# Reading an antibody interface on a four helix bundle protein

The target is a four helix bundle protein from the Bacteroidota/Chlorobiota group, possibly a single domain of it: MAKYERFEDLPVWQHAIRIGVRIYGLVDSEKLAKDYRAKDQLVGSAISISNNIAEGFEYNRNRQFIRYLEIAKGSAGELRSQHFLLLSAGKIDEEIYQENYLDLVDFSSELKGFVKYLSEFEDRKKKGD

The starting binder is an antibody Fv: VH: QVQLQESGPGLVKPSETLSLTCTVSGFSVKLREWHWVRQAPGKGLEWLGVIAENGQTNYNTPFTSRLTISVDTSKNQFSLKLSSVTAADTAVYYCARTRSSSFDHWGQGTLVTVSS VL: EIVLTQSPDFQSVTPKEKVTITCRASQSLFISLHWYQQKPDQSPKLLIKHSSELLSGIPSRFSGSGSGTDFTLTINSLEAEDAATYYCQQYNNYRATFGQGTKLEIK

Predicted complex (target, then binder):
């Protein structure tokens, strides 16, 4: 029913960008600044979240969009796993870990709700409403 | 535990600048996004503006010429200045934080009266 | 600007009854509509986020539904302490708006 004008207007995309900006700040910390492998992995996962949302949206087909949202959710899971590894390796402190963990869990829940919304919209279309 | 508390003068004269500070405890003001919301007596909630994590500000249209929101990271505070006030600016002023587009923490609110 | 219009503005209600409050948005919010309760002389309290996600510690008699432009807050068996003003809210592109509020009073 609702027409999506631009992916920039999607709350899930806006949240993904905020996550990405926070990750770019994190990788400039003293503990990570010269850990180029960790930086590359963190930034790559963060970029993948927002990029998959944008790419999926631009195909202009809700079923394809749902597939790309699931990939974005997977990238958020990767980022959460990387944070636990970094905490365990002493590369980030507990406060940073807990805040980013909670934000990524919130994001994954938000994506799940959006996927459900799109799925229900498609189901109504199939039934000829 | 995150706590927000407004502070500032409760009485401001017409044409002067209303100035409030929100002190954030248990969380860094450098993270997330920080807002001012007001409520005139007997009226609804009115959003005034935000300062985002990246320092970008955005103000509600009626206030763009009069409102300034800023952050003091050394004191873990953010503030509001509203210039050229009138009696119409009498309200309870709240500071609040957004997380995932909802306001999850609010200050207790402070009444500011604009009167001669 | 995204305008949120609540209905009704005011409702006098009897305990144990089901109460329904609606919020209509001037453009699609997808699921990103949030509900608050404000009791007299108190700060607003977040009840429901993202249309239907009930916050921890909020009684299960509260529920939310809807998507797109039409959203509903339901109180399934009203209690006296639920007398308050209820607001819907959105935040998109660094700009927030609130509905005008719905005041519930106990009859």
């Amino acid at each position: 029913m609702a027409k999506y004008e631009r992916f920039e207007d999607l709350p899930v995309w806006q949240h993904a960008i905020r996550i990405g900006v926070r990750i770019y700040g994190l990788v400039d910390s003293e503990k990570l600044a010269k850990d180029y492998r960790a930086k590359d992995q963190l930034v790559g996962s963060a970029i993948s979240i927002s990029n998959n949302i944008a790419e999926g949206f631009e195909y202009n087909r809700n079923r394809q969009f749902i597939r790309y949202l699931e990939i974005a959710k997977g990238s958020a899971g990767e980022l959460r796993s990387q944070h636990f590894l970094l905490l365990s390796a002493g590369k980030i402190d507990e406060e940073i870990y807990q805040e980013n963990y909670l934000d990524l869990v919130d994001f994954s829940s938000e994506l799940k709700g959006f996927v459900k919304y799109l799925s229900e919209f498609e189901d109504r279309k199939k039934k000829g409403d | 535990q995150v706590q927000l508390q407004e502070s500032g003068p409760g009485l401001v004269k017409p044409s002067e600048t209303l100035s409030l500070t929100c002190t954030v405890s248990g969380f860094s003001v450098k993270l997330r996004e920080w807002h001012w919301v007001r409520q005139a007596p007997g009226k609804g909630l009115e959003w005034l503006g935000v300062i985002a994590e990246n320092g970008q500000t955005n103000y509600n249209t009626p206030f763009t010429s009069r409102l300034t929101i800023s952050v003091d990271t050394s004191k873990n505070q953010f503030s509001l200045k509203l210039s050229s006030v009138t009696a119409a600016d009498t309200a309870v002023y709240y500071c609040a934080r957004t997380r995932s587009s909802s306001f999850d923490h609010w200050g207790q609110g402070t009444l500011v009266t604009v009167s001669s | 600007e995204i305008v949120l219009t609540q209905s009704p503005d005011f409702q006098s209600v009897t305990p144990k009854e089901k109460v329904t409050i609606t919020c209509r948005a001037s453009q699609s919010l997808f699921i990103s509509l949030h509900w608050y309760q404000q009791k007299p002389d108190q700060s607003p309290k977040l009840l429901i986020k993202h249309s239907s996600e009930l916050l921890s510690g909020i009684p299960s008699r509260f529920s939310g539904s809807g998507s797109g432009t039409d959203f509903t807050l339901t109180i399934n068996s009203l209690e006296a302490e639920d007398a308050a003003t209820y607001y819907c809210q959105q935040y998109n592109n660094y700009r927030a708006t609130f509905g005008q509020g719905t005041k519930l009073e106990i009859k």

Every structure and binding effect described here is predicted by computation, not measured. Binder residues carry H: or L: for the heavy or light chain, and unprefixed residues belong to the target. Numbering runs sequentially along each chain, without an antibody numbering scheme.

The site is mostly helical. The target offers a basic patch at Arg18 and Arg22, an acidic stripe of Glu99, Asp103, Asp106 and Glu110, and a hydrophobic patch of Tyr4, Leu10, Pro11, Phe114 and Tyr117. Initially the heavy chain meets the charged surfaces, while the light chain covers the hydrophobic patch and reaches Asp9, Gln14 and part of the stripe. Each trial mutates the working design, the best so far, and is compared with it.

## Trial 1: L:p.Phe30Leu

For the L:p.Phe30Leu variant, predicted binding deteriorates. In CDR-L1, the phenylalanine ring spans the hydrophobic patch. Leucine keeps Tyr4, Phe114 and Tyr117 but misses Leu10 and Pro11, and CDR-L3 loses its hydrogen bonds to Asp9. These losses may explain the result in this background. The starting design stays.

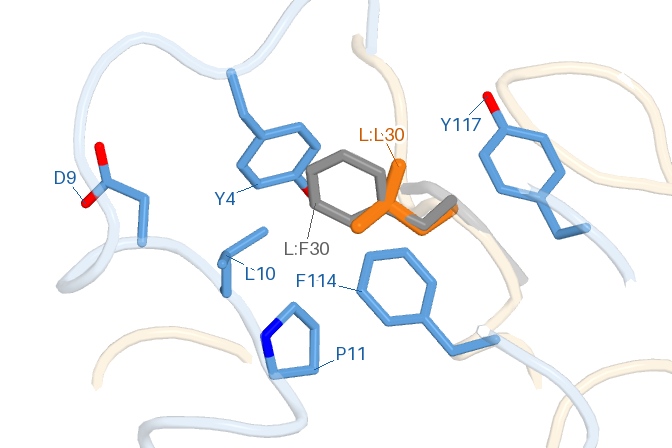
L:p.Phe30Leu beside Tyr4, Leu10, Pro11, Phe114 and Tyr117, with the old side chain gray, the new one orange and target residues blue. Throughout, dashed lines are the polar contacts of just the one model drawn; some don't hold up in repeat predictions, and the text doesn't count them.

## Trial 2: L:p.Asn92Gln

L:p.Asn92Gln is worth a look, because it impairs modelled binding. This CDR-L3 asparagine hydrogen-bonds to Gln14 and the Asp9 backbone. Glutamine only grazes them, and neighbouring L:Asn93 loses hydrogen bonds too. The amide is the same, so the extra methylene probably carries it out of position. Asparagine stays.

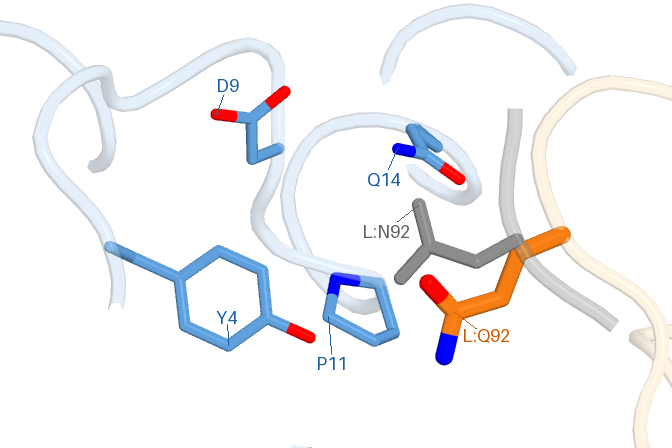
L:p.Asn92Gln with Tyr4, Asp9, Pro11 and Gln14.

## Trial 3: H:p.Glu53Leu

The way I see it, H:p.Glu53Leu is a gain for predicted binding. CDR-H2 gives up a salt bridge with Arg22 and instead rests leucine against Val21. Arg22 finds the H:Leu31 backbone and H:Arg97 pairs with Glu99, although the bridges from H:Glu33 to Arg18 and H:Arg99 to Asp106 lapse.

Exposed salt bridges often contribute little because water competes for both partners, so covering a nonpolar side chain may be the better bargain. The mutation enters the working design.

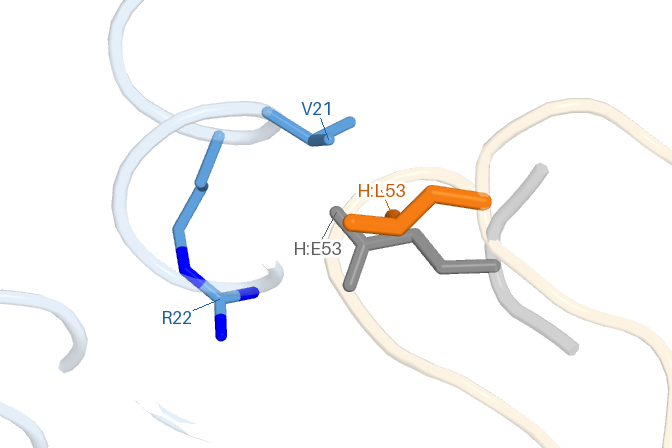
H:p.Glu53Leu with Val21 and Arg22.

## Trial 4: L:p.His50Gln

For the L:p.His50Gln variant, binding is expected to remain about the same. Both side chains lie against Glu110 from CDR-L2, which suggests that this contact does not need a ring. The mutation is not kept.

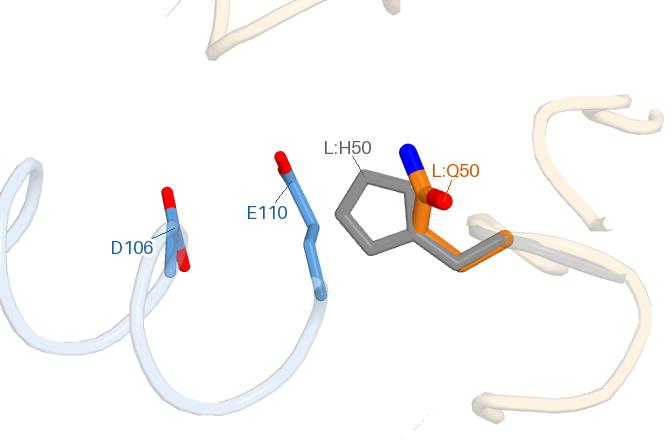
L:p.His50Gln with Asp106 and Glu110.

## Trial 5: H:p.Arg32Leu + L:p.Ser32Leu

H:p.Arg32Leu + L:p.Ser32Leu deserves a look, because it severely impairs predicted binding. Beforehand, H:Arg32 in CDR-H1 forms salt bridges with Glu99 and Asp103 while sitting near the like-charged Arg22, and L:Ser32 in CDR-L1 touches Pro11.

The mutant cannot be placed reliably on the target, so there are no new contacts to read. Lost bridges or crowding at Pro11 could be responsible, but neither mutation can be singled out. Both are dropped.

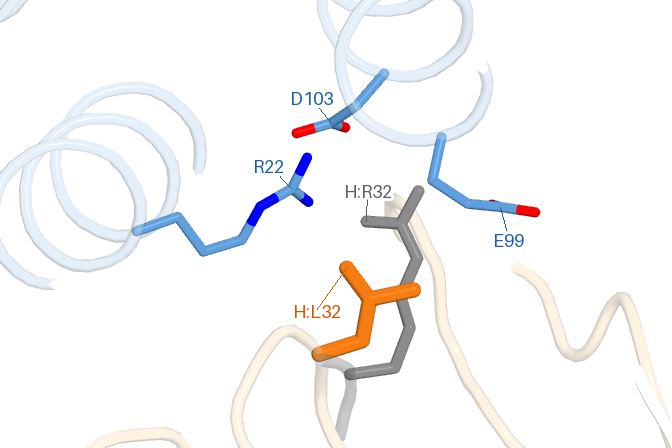
H:p.Arg32Leu with Arg22, Glu99 and Asp103.

## Trial 6: L:p.Lys49His

As I read it, L:p.Lys49His is a non-event for computed binding. The framework lysine forms a salt bridge with Asp106, which histidine hardly reaches. H:Arg99 picks up a bridge to that aspartate, perhaps compensating. Lysine stays.

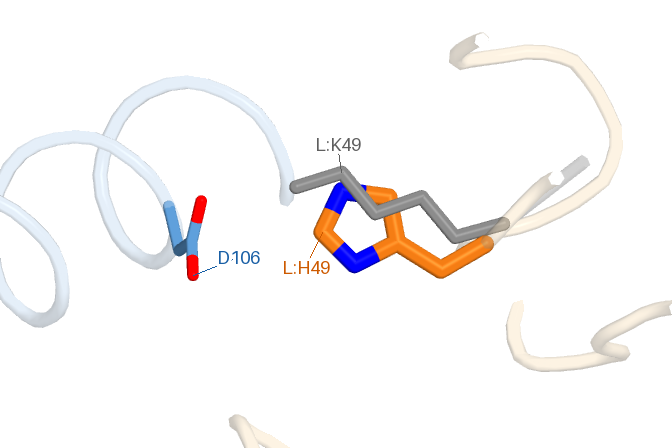
L:p.Lys49His with Asp106.

## Trial 7: H:p.Ser100Tyr

For the H:p.Ser100Tyr variant, predicted binding holds roughly steady. In the working design, this CDR-H3 serine hydrogen-bonds to His15 and, through its backbone, to Arg18. Tyrosine gives up those bonds, lies against His15 and Glu110, and hydrogen-bonds to the latter. It looks like an even exchange, and serine stays.

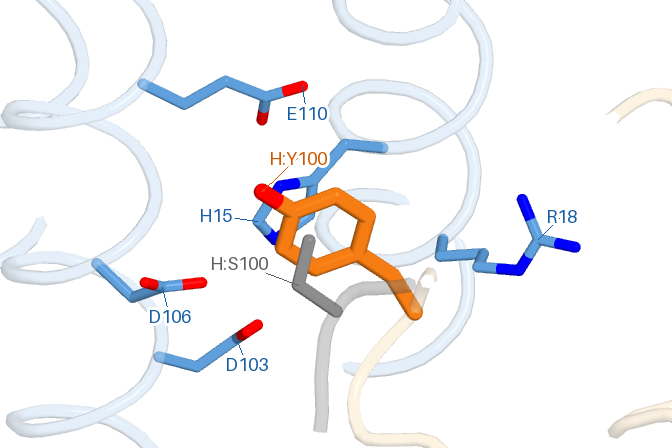
H:p.Ser100Tyr with His15, Arg18 and Glu110.

## Trial 8: L:p.Phe30Tyr

L:p.Phe30Tyr is worth a look, because it hardly moves modelled binding. The ring still covers Leu10, Pro11, Phe114 and Tyr117, losing Met1 while gaining a hydrogen bond to Glu5. A new surface hydrogen bond may merely replace one with water. The working design is unchanged.

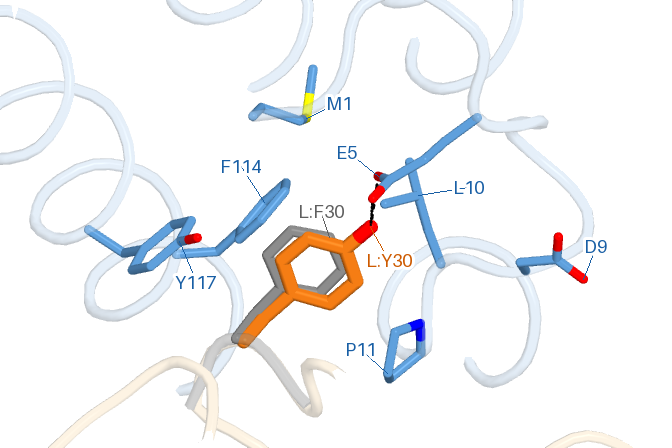
L:p.Phe30Tyr with Met1, Glu5, Leu10, Pro11, Phe114 and Tyr117.

## Trial 9: H:p.Leu53Thr

The way I see it, H:p.Leu53Thr is a loss for predicted binding. The shorter, more polar threonine only brushes Val21, and the return of the bridge between H:Glu33 and Arg18 does not make up for it. This supports the idea that nonpolar reach matters here. Leucine stays.

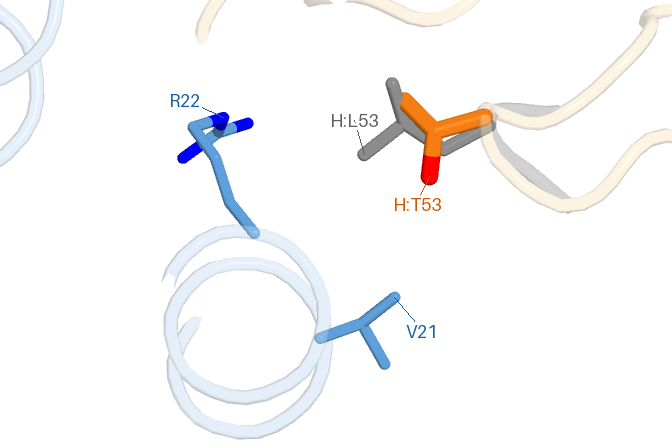
H:p.Leu53Thr with Val21 and Arg22.

## Trial 10: H:p.Arg32Met + L:p.Phe30Leu

For the H:p.Arg32Met + L:p.Phe30Leu variant, predicted binding improves. Methionine forfeits the bridges to Glu99 and Asp103, but it settles against Arg22, where arginine brought a like charge. Nearby, H:Glu33 and H:Leu53 engage Arg18, and the H:Arg99 backbone hydrogen-bonds to Arg22. L:Leu30 touches Met1, Tyr4, Phe114 and Tyr117, again missing Leu10 and Pro11.

Since L:p.Phe30Leu alone fares worse in trial 1, relief of repulsion at Arg22 is a plausible explanation, though the background differs and methionine is not tested alone. Both mutations carry forward.

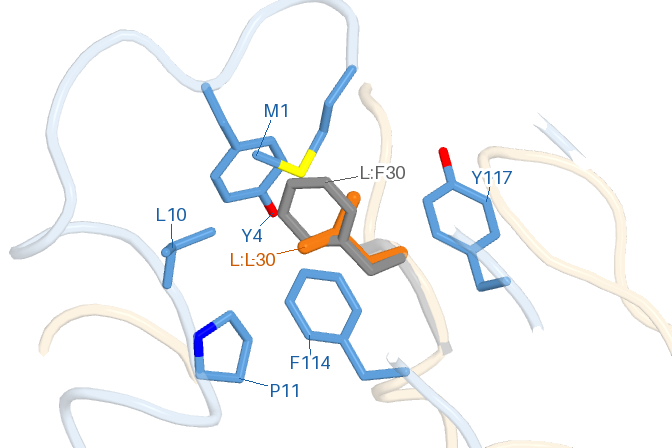
L:p.Phe30Leu with Met1, Tyr4, Leu10, Pro11, Phe114 and Tyr117.

## Trial 11: H:p.Phe27Ile + L:p.Asn93Leu

H:p.Phe27Ile + L:p.Asn93Leu merits a look, because it leaves computed binding about where it is. Isoleucine in CDR-H1 meets Glu99 as phenylalanine does. Leucine in CDR-L3 cannot make asparagine's side-chain hydrogen bonds to Asp9 and Gln14, but its backbone bond to Gln14 survives, and L:Asn92 regains the Asp9 backbone. The mutations may each be tolerated or may offset one another. Neither is kept.

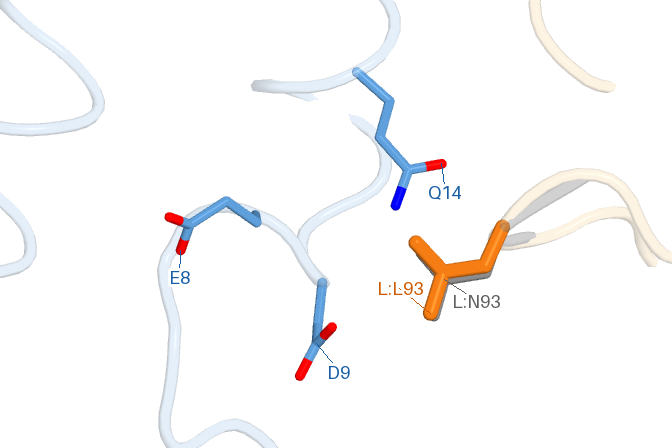
L:p.Asn93Leu with Glu8, Asp9 and Gln14.

## Trial 12: L:p.Tyr94Glu

To my eye, L:p.Tyr94Glu is a loss for modelled binding. This CDR-L3 tyrosine only skims Arg18 in the working design, and glutamate finds no stable partner, despite its opposite charge to that arginine. The contacts do not explain the decline. Tyrosine stays.

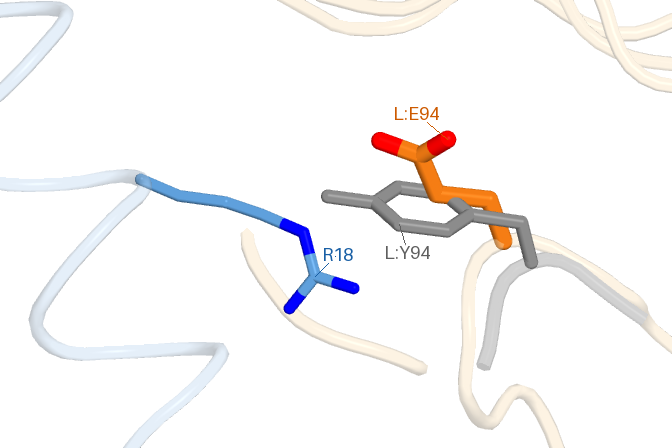
L:p.Tyr94Glu with Arg18.

## Trial 13: H:p.Ser100Gln

For the H:p.Ser100Gln variant, binding is expected to deteriorate. Both residues touch His15, but hydrogen bonds vanish elsewhere: from the H:Arg99 backbone to Arg22, and from L:Asn92 and the L:Asn93 backbone to Gln14. The larger tyrosine is tolerated in trial 7, so a shift in the surrounding loops seems a likelier cause than bulk alone. Serine stays.

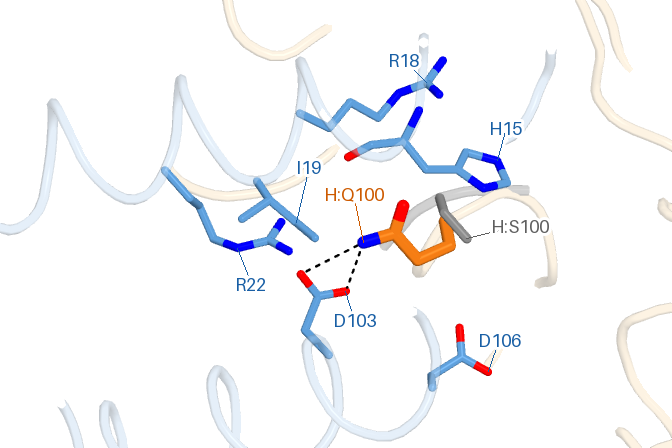
H:p.Ser100Gln with His15, Arg18 and Arg22.

## Trial 14: L:p.Leu30Ile

L:p.Leu30Ile is worth a look, because it scarcely shifts predicted binding. Isoleucine keeps Tyr4, Phe114 and Tyr117 but loses Met1, while neighbouring L:Ile31 slips off Phe114 and Tyr117. The patch appears to accept either branching pattern. Leucine stays.

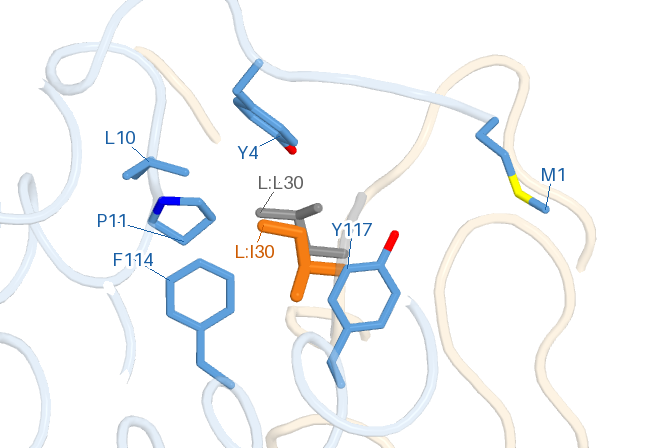
L:p.Leu30Ile with Met1, Tyr4, Phe114 and Tyr117.

## Trial 15: L:p.Glu53Asn

The way I see it, L:p.Glu53Asn is a gain for computed binding. This CDR-L2 glutamate rests on Ser109 with its negative charge close to Asp106. Neutral asparagine makes only glancing contact with Ser109 and Glu110, and L:Asn93 loses its bond to Asp9 and its backbone bond to Gln14. Improvement despite less contact suggests that removing repulsion is what helps. The mutation joins the working design.

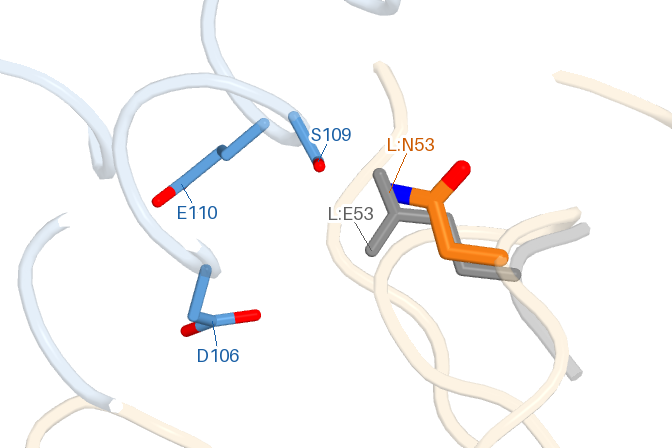
L:p.Glu53Asn with Asp106, Ser109 and Glu110.

## Trial 16: L:p.Leu30Phe

For the L:p.Leu30Phe variant, predicted binding persists essentially unchanged. Restoring the ring recovers Leu10 and Pro11, along with the L:Asn93 backbone bond to Gln14. Phenylalanine's advantage in trial 1 therefore seems to depend on background, and the result points indirectly to methionine as the useful change in trial 10. Leucine stays.

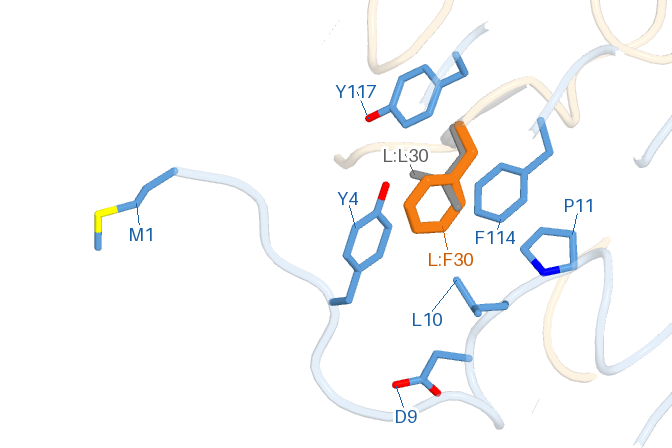
L:p.Leu30Phe with Tyr4, Leu10, Pro11, Phe114 and Tyr117.

## The resulting design

The best design overall comes from trial 15 and carries H:p.Arg32Met + H:p.Glu53Leu + L:p.Phe30Leu + L:p.Glu53Asn. Its predicted binding is far better than that of the starting design, and its interface is modelled with confidence.

Its sequence is: VH: QVQLQESGPGLVKPSETLSLTCTVSGFSVKLMEWHWVRQAPGKGLEWLGVIALNGQTNYNTPFTSRLTISVDTSKNQFSLKLSSVTAADTAVYYCARTRSSSFDHWGQGTLVTVSS VL: EIVLTQSPDFQSVTPKEKVTITCRASQSLLISLHWYQQKPDQSPKLLIKHSSNLLSGIPSRFSGSGSGTDFTLTINSLEAEDAATYYCQQYNNYRATFGQGTKLEIK

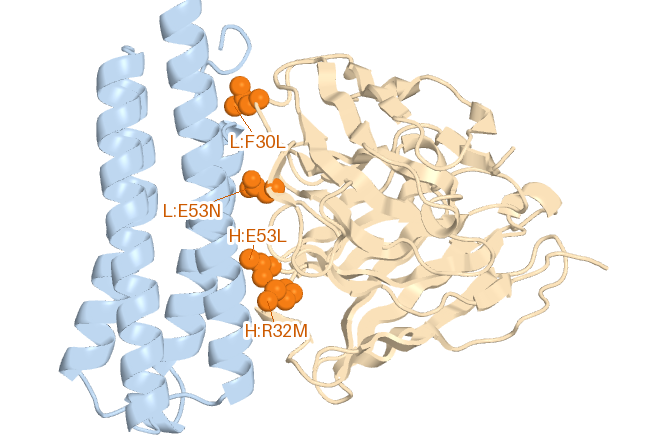
The whole final complex, with the target pale blue, the binder pale orange and side chains that differ from the start as orange spheres.

## What this target wants from a binder

Around Arg18, Val21 and Arg22, the predictions favor nonpolar side chains with reach: H:Leu53 and, less directly shown, H:Met32. H:Glu33 supplies a countercharge for Arg18. Along the acidic stripe they favor positive or neutral partners, with H:Arg97 and H:Arg99 pairing with Glu99, L:Lys49 pairing with Asp106, and an uncharged L:Asn53 nearby.

L:Leu30 and L:Ile31 cover the hydrophobic patch, and aromatic or branched side chains can both serve in place of L:Leu30, depending on background. The predictions also favor keeping the short amide of L:Asn92 near Gln14, and serine or tyrosine rather than glutamine at H:100.

They argue against threonine at H:53, glutamate at L:53 or L:94, and leucine at H:32 and L:32 together. On this surface, relieving like-charge contacts and covering nonpolar side chains appear to matter more than preserving every salt bridge.